# A helical minibinder meets a ferredoxin loop

An arginine sits right after a cysteine in a loop of our target, a 2Fe-2S ferredoxin-type domain-containing protein from Nitrospinota. Its positive charge is flanked by a second arginine and several hydrophobic side chains, and an 80-residue minibinder is modelled against this mixed surface. Everything said here about binding, structures and outcomes alike, comes from computational prediction rather than measurement.

Target sequence: MLELQFTKQNRTIKAEPGETIREAAIRSKLSIYPHIFKILNCRGRGLCQSCTIKIVSGNAEPKNEIENQQLAKKLKKNPELRLACQVKVSDNMTIETHV

Starting binder: NHYKKHYSKAYLRRRRRIAIRRVLRIMRRVRPGISRRRLRRVRRLLERLLEDMYDIDEFDDMIDNVSPSTIAMMVEDALQ

Predicted starting complex, target first:
């Protein structure tokens, strides 16, 4: 059983290997979305930036093409940014939402 | 994100009105047969979501960076 620690929510949730950070958060009823984007988001399709997070610690696979495309402007300043809908959990991680 | 930035109430109301109009124009462009009734529902949804104005900067950023077709899809999903 893997664990995800969400710094801004001060919560730790359990995650199954292979599920995305977004999926694990939804299953544990933890919102990763900024206020309005709880409603206005692409539901994990990789078509928006609403699920942007920062991995503070822990190992994740390299960014995929969707992340590089959607975050291109933001990655110039903040190379640690990821899309929660695109990162599959394979390690314990510490995550900052609302970035 | 500038949640602690202190904009005037008048300025925030103006920005909200402009941002909502931008999305309504996107809906008309992407969904050309959209009814006046459905556009009123979109307007009411956006007015409710932006009532607190915490997210106006993030909302404008979304409009600037997300494709019009994705914006329309997200709005339609929110109306269901």

That arginine is R43, and at the start it forms a salt bridge with D77 in binder helix 4. From the same helix, T70, M73 and M74 lie along the target loop that runs from L40 to Q49. Binder helices 2 and 3 cover the target's H35, I36, F37, I39 and L40, while binder D61 pairs with target K74. Each mutant is made from, and compared with, the best design so far, which we call the template.

## The arginine loop and its neighbors

The first mutant combines V66L with D77E and is favored by the calculation. Position 66, in the binder loop before helix 4, rests against target C48 as either valine or leucine. Glutamate at 77 keeps the salt bridge to target R43 and adds one to R45, along with a backbone hydrogen bond to R43. Binder M62 also gains contact with target L40. Glutamate's extra reach is a plausible explanation, though the mutations cannot be credited separately. Both enter the template.

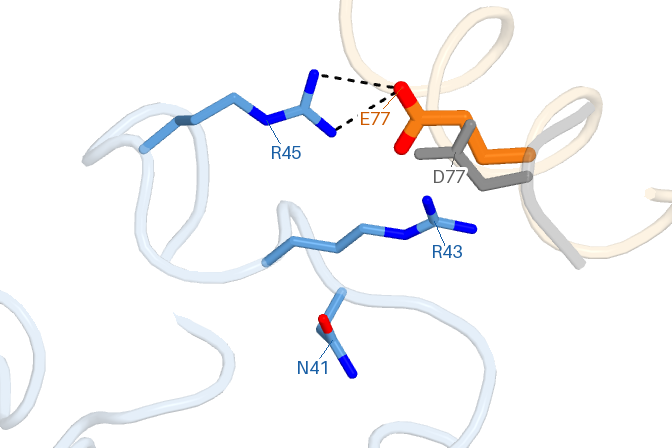
Binder mutation D77E, with the old side chain in gray, the new one in orange, and target residues N41, R43 and R45 in blue. The close-ups each come from a single predicted structure, whose polar contacts are dashed; only those that persist from model to model count as bonds in the text.

M74F with E77Y, both in helix 4, is strongly disfavored. In the template, M74 nestles against target L40, N41, C42 and C48, while E77 engages the arginines. With aromatic rings replacing a flexible side chain and a negative charge, the binder can no longer be placed reliably. The template stays.

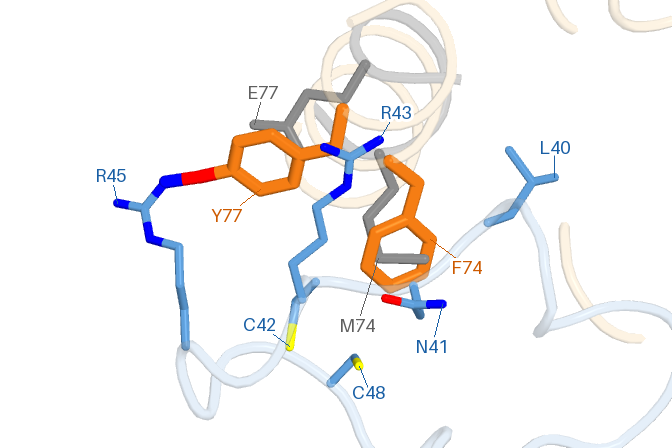
Binder mutations M74F and E77Y beside target L40, N41, C42, R43, R45 and C48.

Pairing M62Y with A78S is also heavily disfavored by the calculation. In helix 3, tyrosine keeps methionine's contact with target F37 and reaches S50, but trades packing on L40 for a hydrogen bond to its backbone. Serine, where alanine only grazed target I39 and L40, bonds to the I39 backbone. Binder L49 and F59 lose L40 too, among other shifts, so the new hydrogen bonds seem poor compensation for lost hydrophobic packing. Neither mutation is kept.

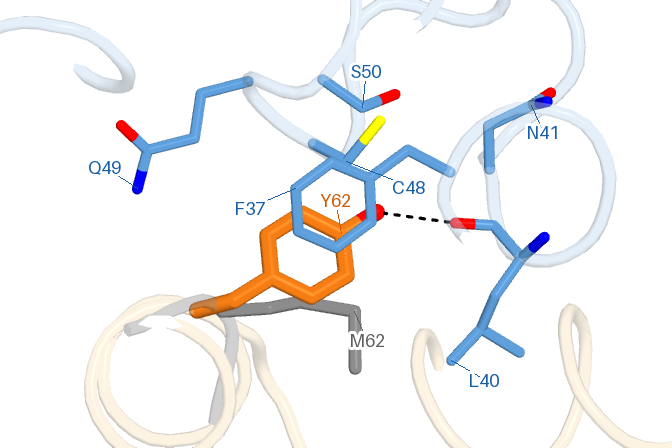
Binder mutation M62Y among target F37, L40, N41, C48, Q49 and S50.

Next come D55H and M73V, which the calculation disfavors by a wide margin. Histidine in helix 3 retains aspartate's contact with target I36 and adds H35. Valine, however, only brushes target R45, where methionine lay across C42, R45 and L47, and binder M62 slips off target L40. The shorter side chain at 73 may be costly, as may the lost charge at 55.

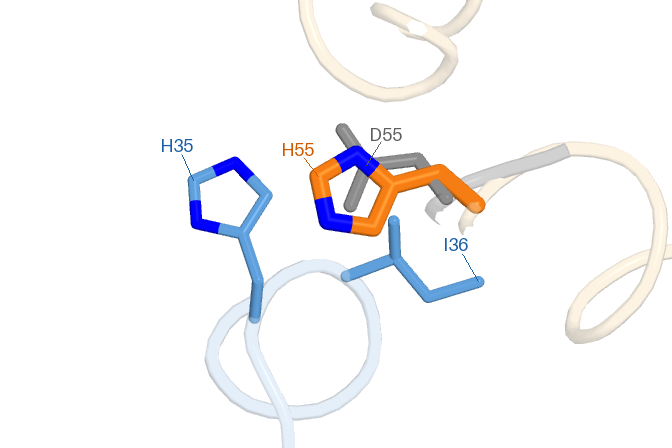
Binder mutation D55H next to target H35 and I36.

M74W, made alone, is strongly disfavored. Methionine's fit against target L40, N41, C42 and C48 gives way to a complex with no dependable arrangement. The likely reading is that this spot accepts a slender, flexible chain but has no room for a rigid indole.

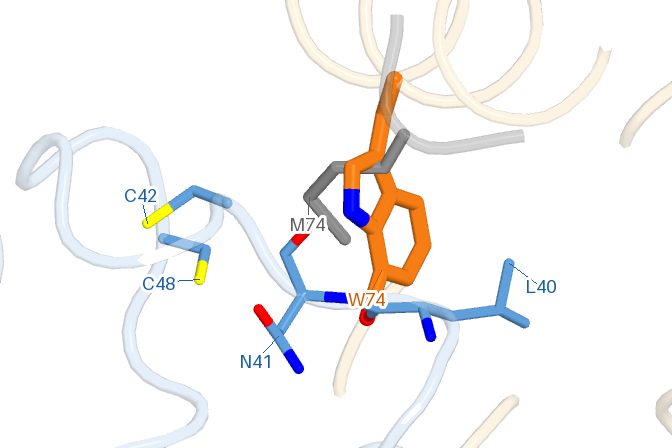
Binder mutation M74W with target L40, N41, C42 and C48.

## Around the hydrophobic patch

The mutant carrying L66F and A78F is disfavored by the calculation. F66 keeps target C48 and adds F37 and Q49, while F78 in helix 4 packs against target I39 and L40, which alanine hardly reached. Elsewhere that helix loses ground: T70 leaves target L47, M74 leaves target C42, and E77 gives up its backbone hydrogen bond. The rings may win their contacts by nudging the helix out of place.

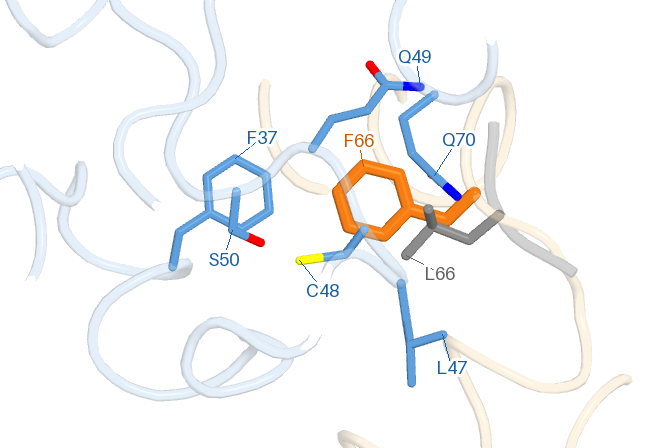
Binder mutation L66F near target F37, L47, C48, Q49, S50 and Q70.

With D55R and T70Y, the calculation sharply disfavors the design. The template's D55 touches target I36 and its T70 touches target L47, but the mutant's placement is too uncertain to read contacts from. Either the charge reversal or the added bulk could be responsible.

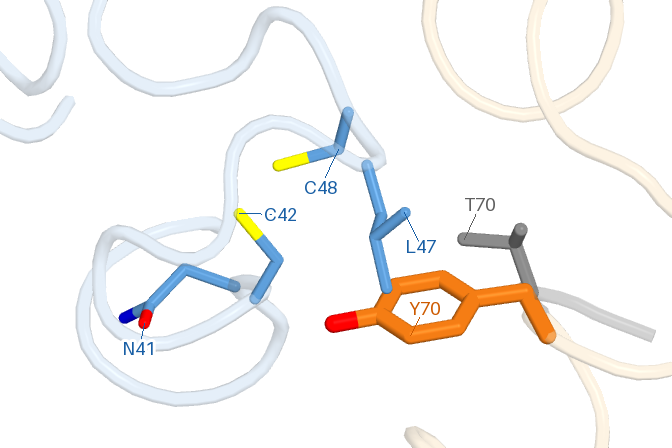
Binder mutation T70Y alongside target N41, C42, L47 and C48.

E58Y plus A78E is strongly disfavored as well. E58 in helix 3 had leaned on target F37, and A78 sat at the edge of target I39 and L40. No trustworthy complex emerges. A carboxylate beside those greasy residues could be expensive to bury, though the tyrosine may share the blame.

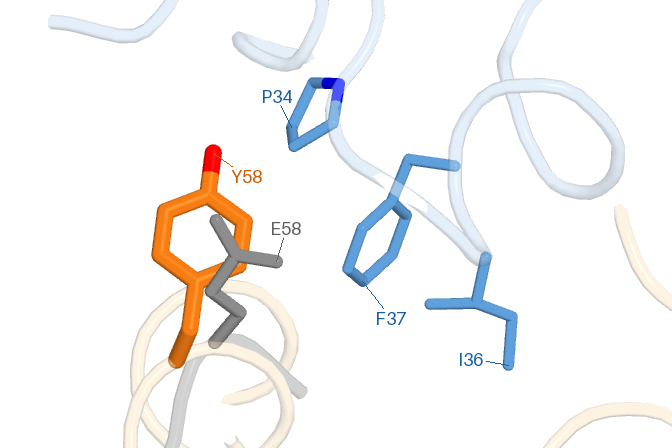
Binder mutation E58Y with target P34, I36 and F37.

In helix 2, L46Y and L49A together are heavily disfavored. L49 had covered target I39 and L40, while L46 only skimmed L40, and the mutant has no convincing docked position. Alanine presumably strips away useful hydrophobic surface that a tyrosine one turn away does not replace.

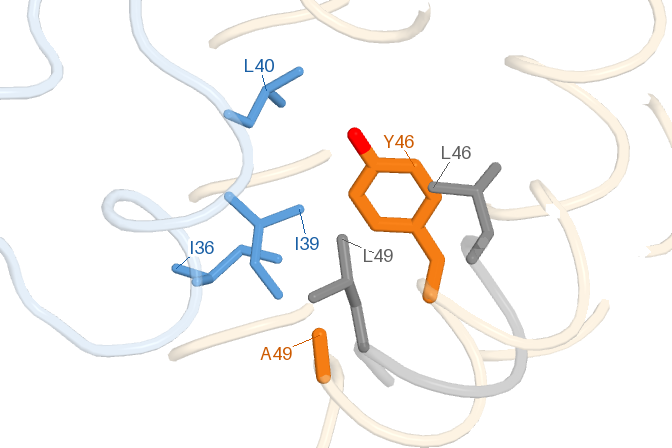
Binder mutations L49A and L46Y facing target I36, I39 and L40.

## Helix 4 and the rim of the interface

The single mutation E77Q is disfavored by the calculation. Glutamine still lies against target R43 and finds a hydrogen bond to the N41 backbone, but the salt bridges and the backbone bond to R43 disappear. Binder M73 also loses target R45 and L47. Because glutamine is nearly the same size as glutamate, this comparison suggests that the charge itself matters.

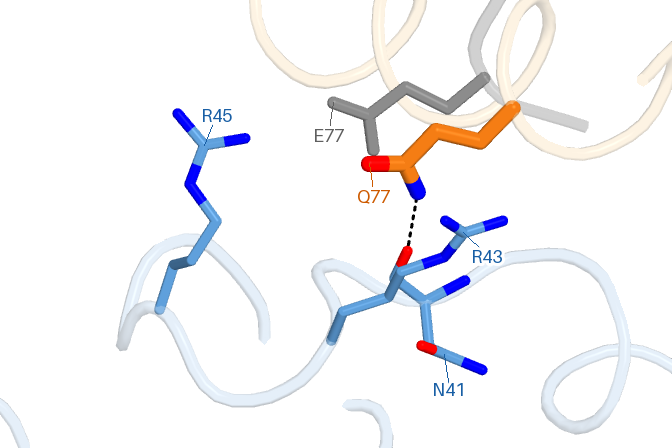
Binder mutation E77Q beside target N41, R43 and R45.

L45E with A78I is likewise disfavored. In helix 2, glutamate loses leucine's faint contact with target I39, while isoleucine at 78 settles against target L40. Binder L49 shifts from target I39 toward H35 and I36, M73 loses target R45, and M74 loses target C42. As with phenylalanine, a larger residue at 78 comes with looser packing along helix 4, though neither mutant isolates that position.

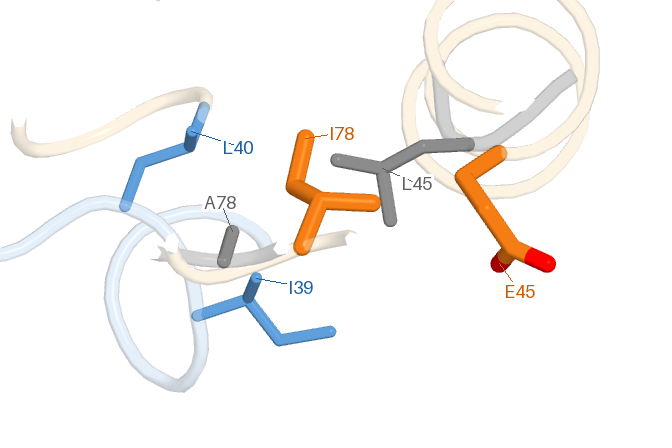
Binder mutations A78I and L45E with target I39 and L40.

Making M73W by itself gives a mutant that the calculation disfavors. Tryptophan keeps target C42 and R45 but exchanges L47 for R43. Its binder neighbors pay a price, as M74 loses target C42 and E77 loses its salt bridge to target R45. The large ring probably crowds a space that methionine shares more easily.

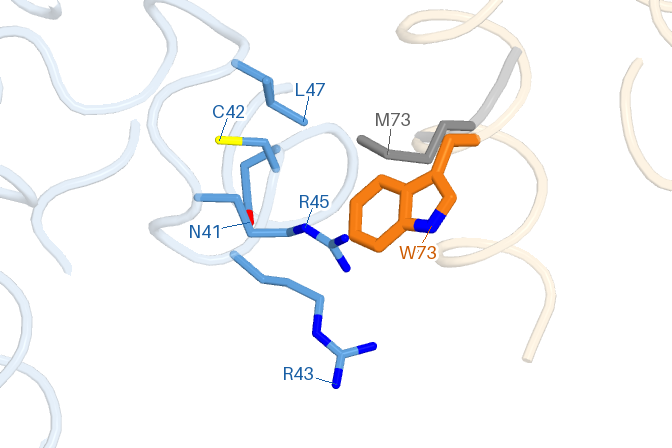
Binder mutation M73W among target N41, C42, R43, R45 and L47.

Y54K, in helix 3, is favored by the calculation. Neither tyrosine nor lysine holds a lasting contact with the target, so direct interactions do not explain the result. The effect may be indirect, since binder L49 gains a backbone hydrogen bond to target H35 and packing against I36. K54 joins L66 and E77 in the template.

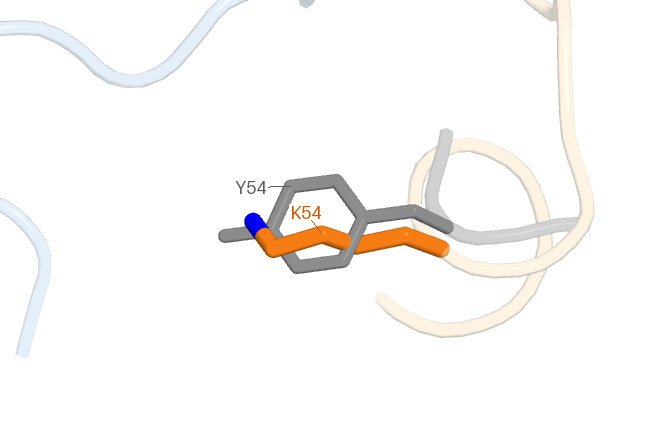
Binder mutation Y54K, with no target residue close enough to be drawn.

E51Q and D55N, a pair of acid-to-amide swaps, are strongly disfavored. Binder loop position 51 loses its slight touch on target H35, while N55 rests on target I36 as aspartate did. Farther off, binder L49 loses its new contacts with target H35 and I36, and binder D61 loses its salt bridge to target K74. Removing negative charge may shift how this side of the binder sits. Both acids remain in the template.

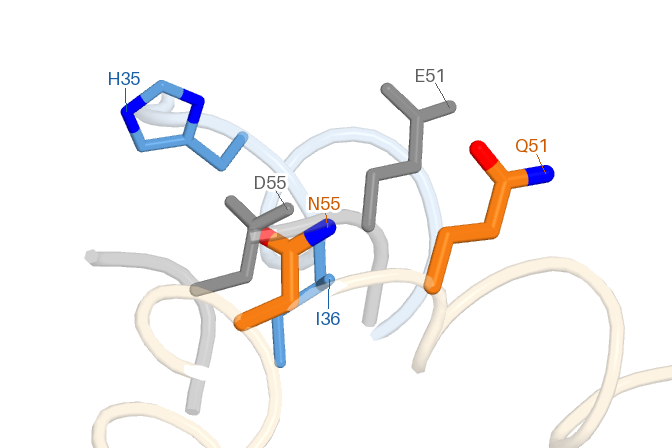
Binder mutations D55N and E51Q near target H35 and I36.

For T70V with E76M, both in helix 4, the calculation favors the mutant. Valine meets target L47 just as threonine did, and position 76 makes no consistent target contact before or after. Replacing a hydroxyl with a methyl beside a leucine makes chemical sense, but the unchanged contacts cannot tell us which mutation helps. Both are carried forward.

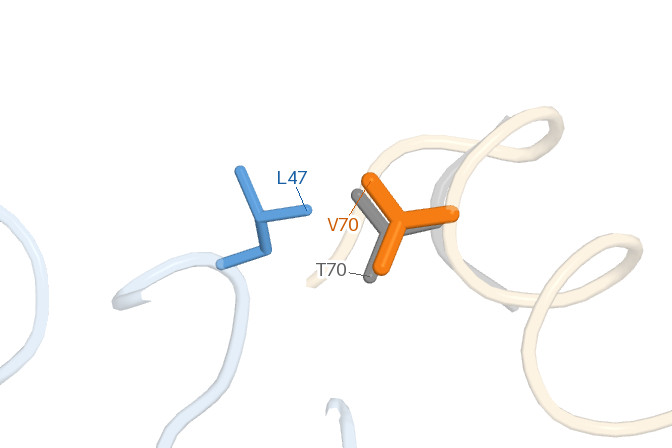
Binder mutation T70V next to target L47.

## The stretch from target L40 to C48

E77K is strongly disfavored by the calculation. Lysine still touches target R43, but it brings a positive charge close to R43 and R45, where glutamate formed salt bridges. Binder M73 loses target R45 and L47, and binder N65 loses a hydrogen bond to target K73. Together with E77Q, this supports an electrostatic reading: neutralizing the charge hurts, and reversing it hurts badly.

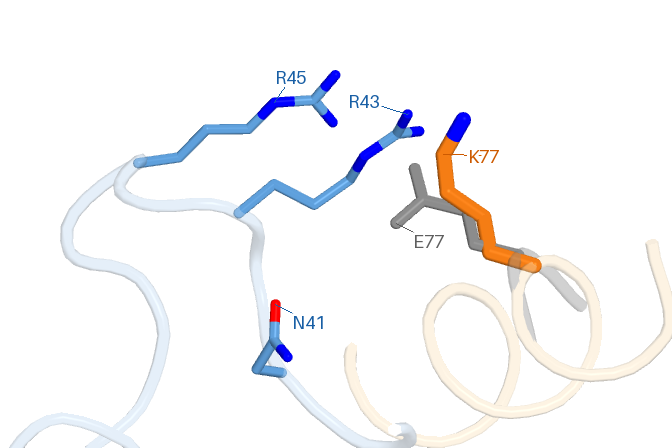
Binder mutation E77K with target N41, R43 and R45.

L46V is neither favored nor disfavored to any clear degree. Leucine at this helix 2 position only just reaches target L40, and valine makes no persistent contact, so there seems to be little to lose. The template keeps its leucine.

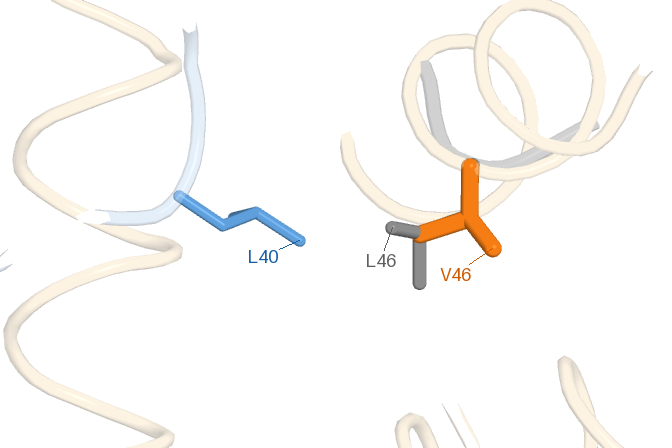
Binder mutation L46V near target L40.

The combination of D55T and M74G is heavily disfavored. D55 had rested on target I36 and M74 on the target's L40, N41, C42 and C48, but the prediction now fails to settle on a binding mode. Glycine removes the side chain entirely and tends to destabilize helices, although the threonine may contribute too.

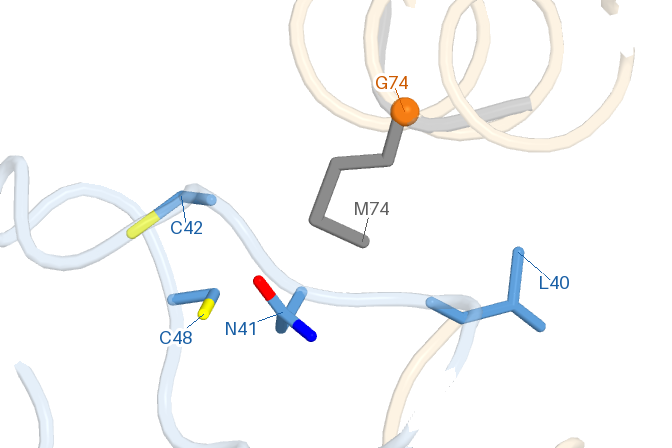
Binder mutation M74G, laid onto the earlier design's pose, with target L40, N41, C42 and C48.

M74S on its own is strongly disfavored by the calculation. Again no reliable complex forms, and a short, polar serine probably cannot fill the space methionine occupies between target L40 and C48. Since tryptophan also fares badly on its own, the position appears to need a particular size and shape.

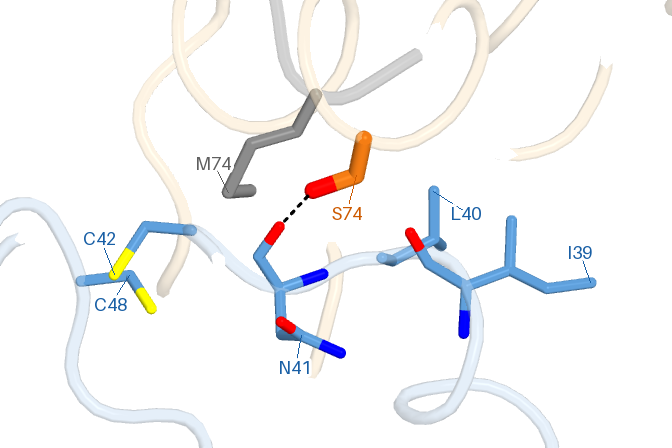
Binder mutation M74S among target I39, L40, N41, C42 and C48.

## The whole interface

The best design overall carries Y54K, V66L, T70V, E76M and D77E. The calculation strongly favors it over the starting binder, and its interface is predicted with confidence.

Final binder: NHYKKHYSKAYLRRRRRIAIRRVLRIMRRVRPGISRRRLRRVRRLLERLLEDMKDIDEFDDMIDNLSPSVIAMMVMEALQ

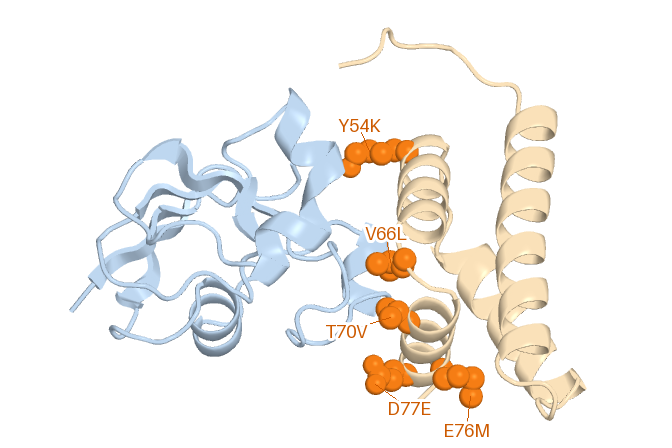
The whole final complex, with the target in pale blue, the binder in pale orange, and side chains that differ from the start as orange spheres.

What does this target want from a binder? At its arginine loop, the predictions favor a negative charge with enough reach to meet both R43 and R45, supplied here by binder E77. Beside it they favor flexible hydrophobic side chains: binder M74 against target L40, N41, C42 and C48, and binder M73 across target C42, R45 and L47. Modest aliphatic residues at binder positions 66 and 70 complete this surface, although each arrived with a second mutation.

Over the target's I36, F37, I39 and L40, the favored designs keep a hydrophobic cover of binder L49, F59 and M62. They also keep the acids D55, E58 and D61, with D61 and N65 reaching target K74 and K73, respectively. Every mutant that alters binder D55 or A78 is disfavored, but always alongside another change, so keeping those residues is a tentative preference.

The predictions argue against neutral or positive residues at binder position 77, against either a large ring or a very small side chain at 74, and against tryptophan at 73. More broadly, they favor preserving the packing around target L40 and the salt bridges to the arginines over adding bulk that gains new contacts at their expense.